How can a small protein grip a helical surface where greasy side chains lie beside charged and polar ones? It has to cover the hydrophobic groups without crowding them or burying a charge that has no partner. That is the problem posed by this site on a YbaB/EbfC family nucleoid-associated protein from Planctomycetota.

Target sequence: MFENFKLMGAVAGFLKNRDQITAAGDRIQKRLDGMRLTGRSEGDLVQVTMTGKMDVESVTISPVLASGMARGEDDRRLGEHLIAEAVNDALKKAQAAAIAVIDDEGDALGLPGLGEQLKQILPR

Starting binder, a 64-residue miniprotein with four helices: MSLEQELIKILLLNPSEEAVKKFEEVLKREGVPPKLQKEWTEEFKYYAKKPGAGILALAAGNQQ

Predicted starting complex, target first:
Amino acid sequence: MFENFKLMGAVAGFLKNRDQITAAGDRIQKRLDGMRLTGRSEGDLVQVTMTGKMDVESVTISPVLASGMARGEDDRRLGEHLIAEAVNDALKKAQAAAIAVIDDEGDALGLPGLGEQLKQILPR
Amino acid sequence: MSLEQELIKILLLNPSEEAVKKFEEVLKREGVPPKLQKEWTEEFKYYAKKPGAGILALAAGNQQ
């Protein structure tokens, strides 16, 4: 027999105050889609731009780095590391932006502290 | 990690379709009767497409 009262409490929110929550959720989605967060590698050799929803919009690799990566295995591995560095930097920035947007909308609904809760839950 | 936190992670870290599958797995794990599984999954599908709203809904439900 199902008796999990914590699950019932968590799910009860899905049924409650739907219009206000839907409106806030639509604002969150629109704000995140409109954001552009740029991650950068050492020396600005790679730049990655993504939305607040973490959709990658562009990757820019300097011509010097692109030429260097063709020279040999060590230079290729360095370039691959710089690409990963830029991606991870963009992801950190996009996550922080997403947390801030959700925190703002939660505050407006009388649900304070969501930003700190999300920081504790989400990877960095 | 609480069930609320687990549901928040499911909403934030997964594409909509995968989030729904993971939610269904949670309901089965917790022994929710099949009729309620069906009803709650339909509500969750809505929030899986709008994860920000889902997080707000979960937070509102747990203010009790």

All structures and binding outcomes here are computational estimates, and none has been measured. Mutations are always in the binder, and target residues are identified as such.

## Variant 1

What does L3F + A57I do, given that L3 rests on target K6 and L7, and A57 on target F14 and I21?

Prediction: The pair is expected to reduce affinity greatly. No reliable binding pose emerges. Either larger side chain may crowd its site.

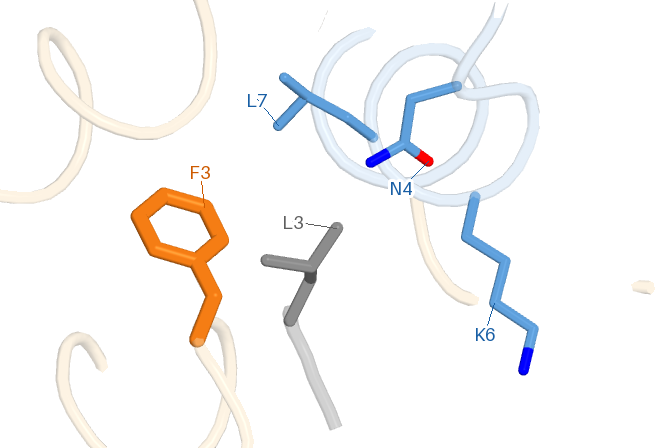
L3F, overlaid on the earlier pose, is shown with the old side chain gray, the new one orange and target N4, K6 and L7 blue. Only one of the repeated predictions is pictured each time, with dashes for its possible hydrogen bonds; the description keeps to bonds found in a majority of the models.

## Variant 2

L13 touches target L122, while Y47 lies against target F14 and hydrogen-bonds to its backbone. What follows from L13F + Y47F?

Prediction: Reduced affinity is expected. The binder shifts, placing F13 on target L114 and F47 on target R18. Losing the tyrosine hydroxyl may contribute, as may the extra bulk at position 13.

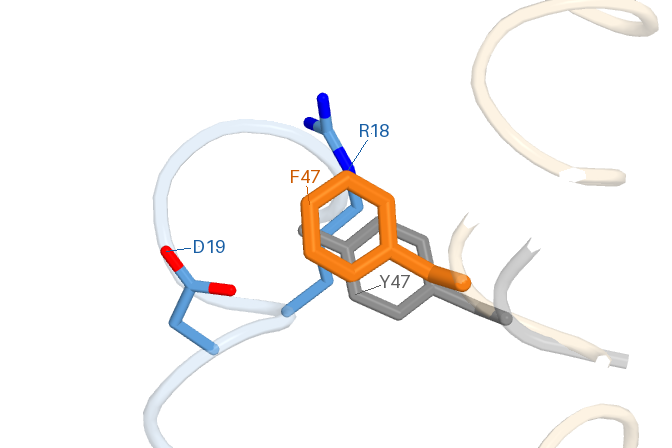
Y47F is shown near target R18 and D19, with the old binder overlaid on the new pose.

## Variant 3

I8 contacts target I121, K50 forms a salt bridge with target D26, and N62 grazes target G9 and A10. How does I8M + K50N + N62Q fare?

Prediction: These mutations are expected to enhance affinity, giving the best design so far. M8 meets target Q117 and L118, while N50 and Q62 hydrogen-bond to target Q29 and Q117, respectively. The longer reach of methionine and glutamine may help, though no mutation is tested alone.

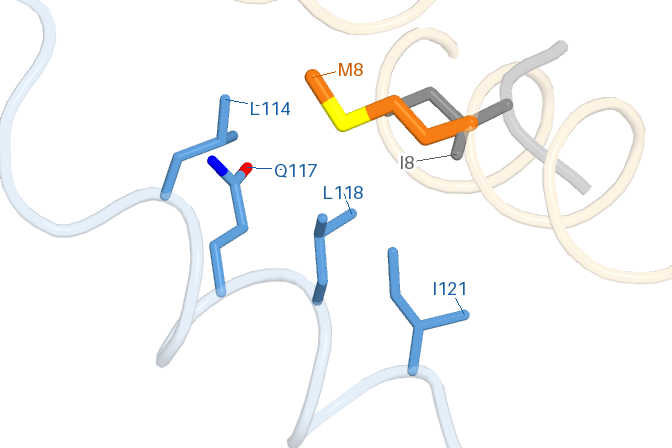
I8M is shown with target L114, Q117, L118 and I121.

## Variant 4

In helix 1, E4 now leans on target A10. What happens with E4D?

Prediction: The shorter acid is expected to enhance affinity and is kept. D4 only skims target K6 and A10, but in helix 4, L58 gains contact with target A10 and A59 with target L111. The benefit may therefore be indirect.

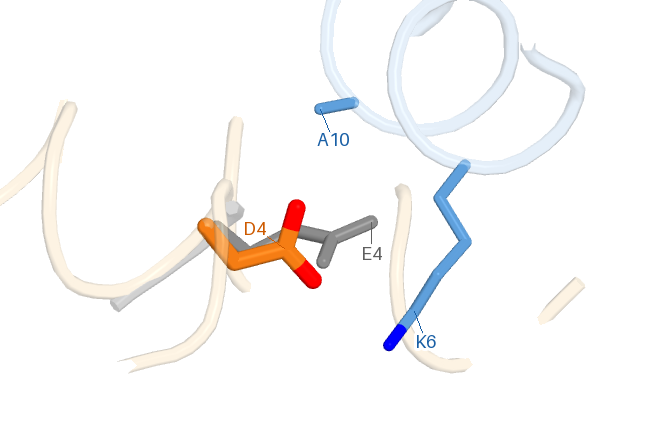
E4D is shown beside target K6 and A10.

## Variant 5

What about A53V + A60Y in helix 4, where A53 brushes target I21 and G25, and A60 sits on target L111?

Prediction: A large loss of affinity is expected. The complex cannot be modelled with confidence, perhaps because branched valine or bulky tyrosine keeps the helix from seating.

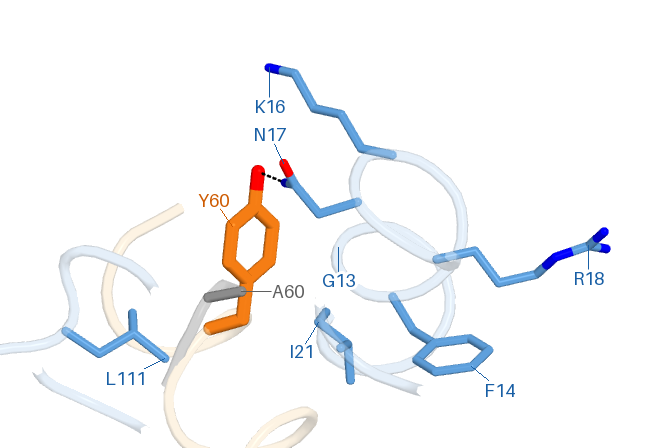
A60Y is shown among target residues including F14, K16, I21 and L111.

## Variant 6

K9 hardly reaches target I121, and L58 covers target A10 and F14. What is the effect of K9Y + L58I?

Prediction: This variant is expected to reduce affinity sharply. Y9 engages target I121, but I58 retains only target F14, and binder L12, L13 and I55 lose contacts. Branching nearer the backbone at position 58 may disturb the fit, or the new ring may displace helix 1.

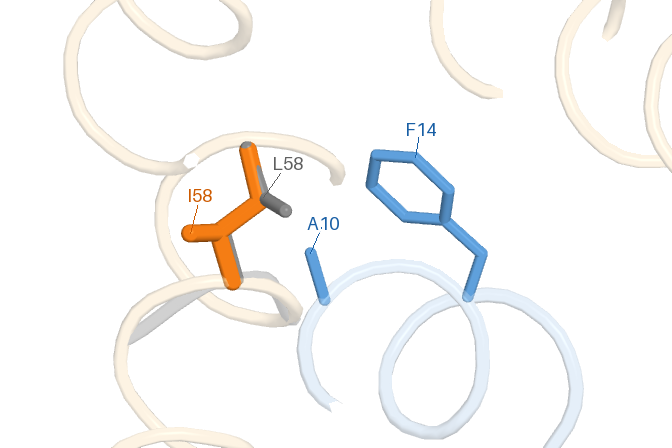
L58I is shown with target A10 and F14.

## Variant 7

Binder L7 lightly touches target A10 and F14, as G61 does target G9. Where does L7W + G61L lead?

Prediction: Affinity is expected to fall steeply, and no dependable pose is found. A lightly contacting position may still lack room for a much larger residue.

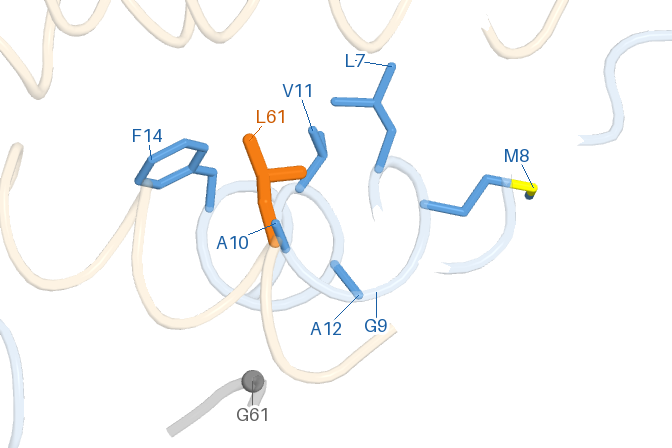
G61L, overlaid on the earlier pose, is shown near target residues including G9, A10 and F14.

## Variant 8

Loop residue V32 contacts target F2, and W40 in helix 3 spans target F2, L7, V11 and L15. What comes of V32A + W40Y?

Prediction: The pair is expected to enhance affinity and is carried forward. A32 still reaches target F2, Y40 lies on target M8 and V11, and binder L3 and D4 gain contacts. Smaller side chains may let the helices settle closer.

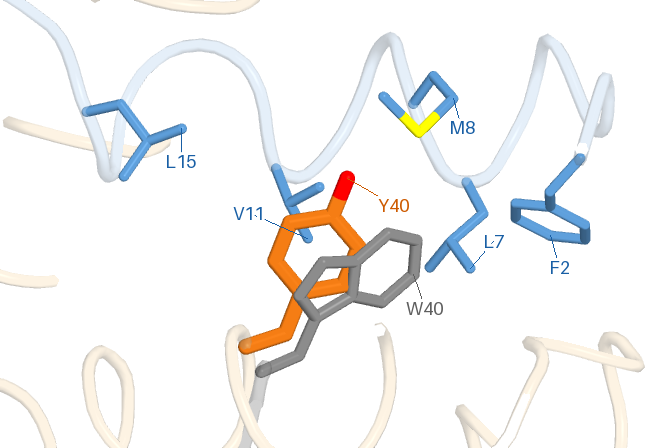
W40Y is shown with target F2, L7, M8, V11 and L15.

## Variant 9

L3 nestles against target K6, L7 and A10, while E43 touches target L15 and forms a salt bridge with target R18. How does L3Y + E43L compare?

Prediction: Greatly reduced affinity is expected, with no trustworthy pose. Together with variant 1, this suggests that a ring fits poorly at position 3, although neither variant isolates it.

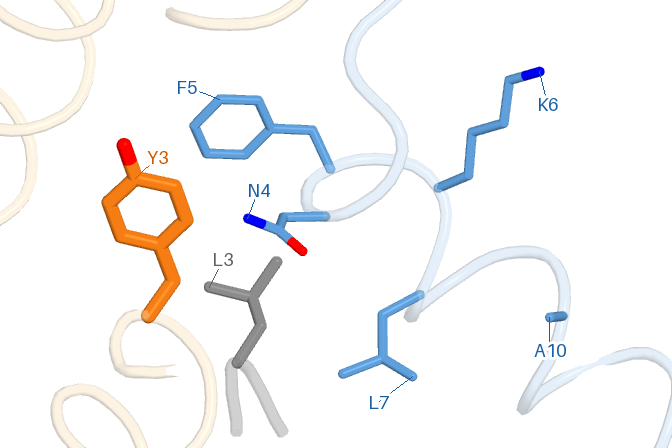
L3Y is shown with target N4, F5, K6, L7 and A10.

## Variant 10

E43 still pairs with target R18, and G52, early in helix 4, just grazes target I28. What does E43M + G52F bring?

Prediction: Enhanced affinity is expected, and both mutations join the best design so far. M43 gives up the salt bridge and rests on target F14 and L15. F52 reaches target G25, I28, Q29, L32, K53 and I102. The ring plausibly fills a vacant, largely hydrophobic pocket, though methionine may share the credit.

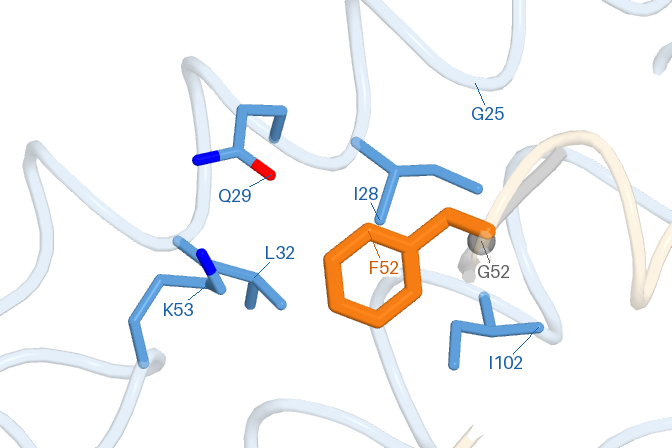
G52F is shown with target G25, I28, Q29, L32, K53 and I102.

## Variant 11

Binder L7 skims target A10, F23 meets target V11, and I55 meets target L114. What happens with L7I + F23Y + I55Y?

Prediction: The combination is expected to reduce affinity greatly. Y55 spreads over target I102, L114 and L118 and hydrogen-bonds to target Q117. I7 contacts target L7, which Y23 only brushes. Hydrogen bonds to target N4 and T22 disappear, so local gains may come at the expense of the wider fit.

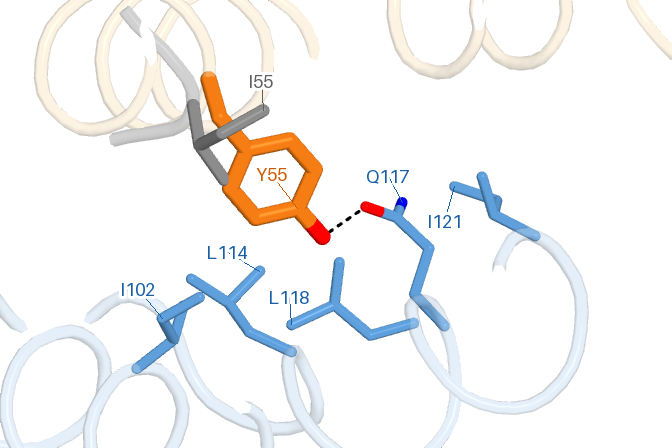
I55Y is shown with target I102, L114, Q117, L118 and I121.

## Variant 12

With A32 on target F2 and F52 in the pocket around target I28, what does A32R + F52Y do?

Prediction: It is expected to reduce affinity. Y52 keeps the same neighbours, but R32 finds no stable partner, and binder P33 and L36 let go of target F2. A charge beside that aromatic ring may be unfavourable, as may a hydroxyl in the pocket.

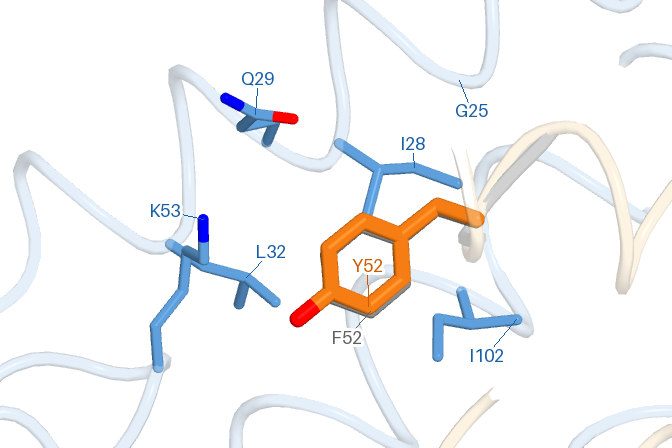
F52Y is shown with target G25, I28, Q29, L32, K53 and I102.

## Variant 13

Binder M8 contacts target L114 and Q117, F52 occupies its pocket, and Q62 hydrogen-bonds to target Q117. What results from M8I + F52P + Q62D?

Prediction: A large drop in affinity is expected, and the binder's placement becomes uncertain. Proline probably cannot fill the pocket, and the other replacements may fall short of target Q117.

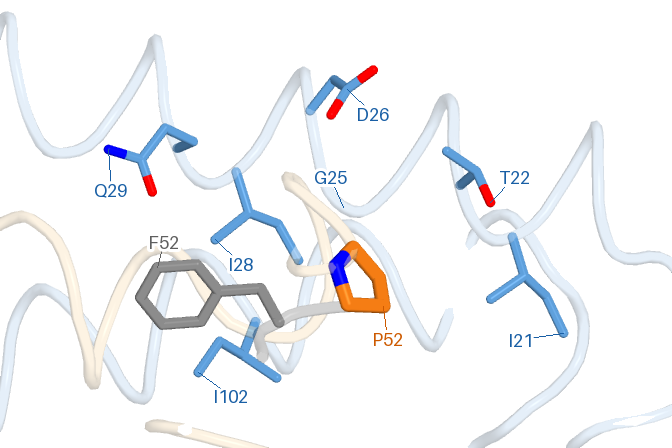
F52P, overlaid on the earlier pose, is shown near target residues including G25, I28, Q29 and I102.

## Variant 14

D4 has little contact with target A10, and Y47 rests on target F14. How does D4E + Y47F fare?

Prediction: Affinity is expected to stay about the same, and the pair is not adopted. E4 grazes target K6, and F47 stays on target F14. Y47 no longer makes its original hydrogen bond, so its hydroxyl may be dispensable here. The contacts do not explain why reversing E4D shows no net cost.

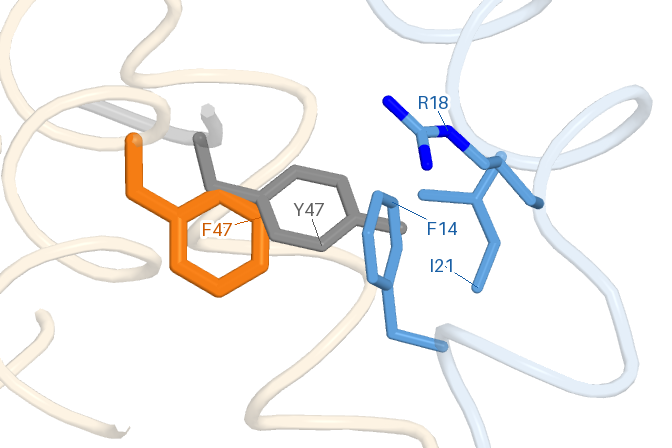
Y47F is shown with target F14, R18 and I21.

## Variant 15

What of P33M + A60L, where P33 touches target F2 and A60 touches target L111?

Prediction: Little change in affinity is expected, so the best design so far stands. L60 adds target K16 and I21 as neighbours, while binder positions 32, 33 and 36 lose target F2. The gains and losses may cancel.

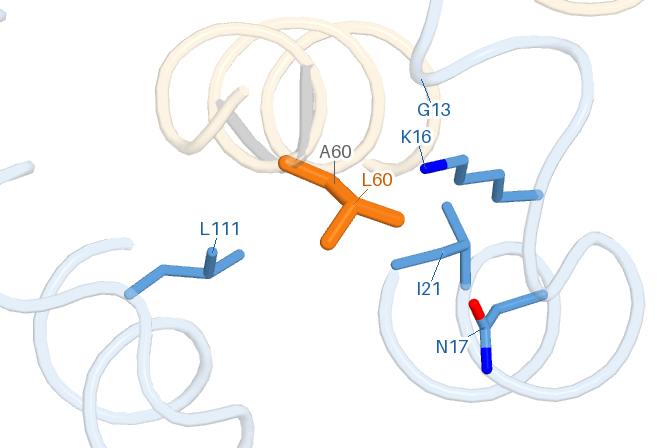
A60L is shown with target G13, K16, N17, I21 and L111.

## Variant 16

L12 in helix 1 lies against target L122. What does L12V do alone?

Prediction: This mutation is expected to reduce affinity. V12 still touches target L122, but Q5 loses target I121, and L13 loses target L122 and P123. Leucine's length or stronger helix preference may keep its neighbours in position.

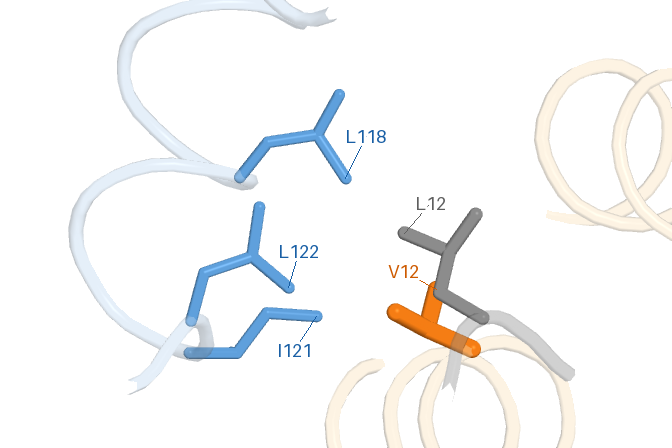
L12V is shown with target L118, I121 and L122.

## Variant 17

F44 contacts target F14, and A59 sits against target L111 and L114. What follows from F44N + A59T?

Prediction: Much lower affinity is expected, and no convincing pose appears. Both mutations put polar groups against hydrophobic side chains, which probably makes burial costly.

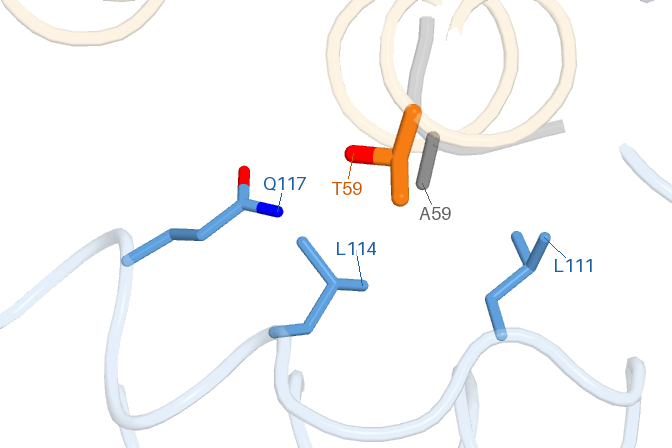
A59T is shown with target L111, L114 and Q117.

## Which design ranks highest?

Variant 10 is the best overall, with much higher predicted affinity than the start. It carries E4D + I8M + V32A + W40Y + E43M + K50N + G52F + N62Q.

Final sequence: MSLDQELMKILLLNPSEEAVKKFEEVLKREGAPPKLQKEYTEMFKYYAKNPFAGILALAAGQQQ

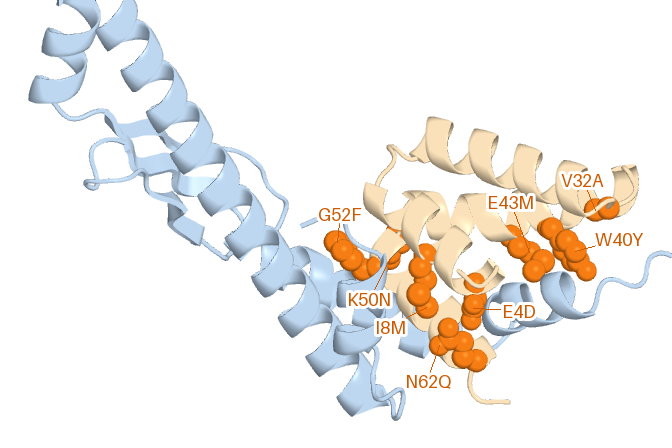
The final complex is shown with the target pale blue, the binder pale orange and the side chains that differ from the start as orange spheres.

## What does this target want from a binder?

The predictions favor a broad hydrophobic face with side chains sized to each site, although most mutations are assessed only in combination. Binder F52 fills the pocket at target I28, L32 and I102. Binder M43, F44, Y47, A57 and L58 surround target F14 with nonpolar and aromatic groups, while Y40 covers target L7 and V11. Flexible methionine at binder position 8 and leucines at 12 and 13 line the target's C-terminal stretch, and small A32 joins P33 against target F2.

At the edges, the favored residues are polar: a short aspartate at binder position 4, and hydrogen bonds from E30, Y46, N50 and Q62 to target N4, T22, D26 and Q117, respectively.

The predictions argue against valine at position 12 and, less directly, against rings at 3, arginine at 32, proline at 52, polar replacements at 44 and 59, and added bulk at 53, 57 and 61. They favor new contacts that leave the rest of the interface well seated.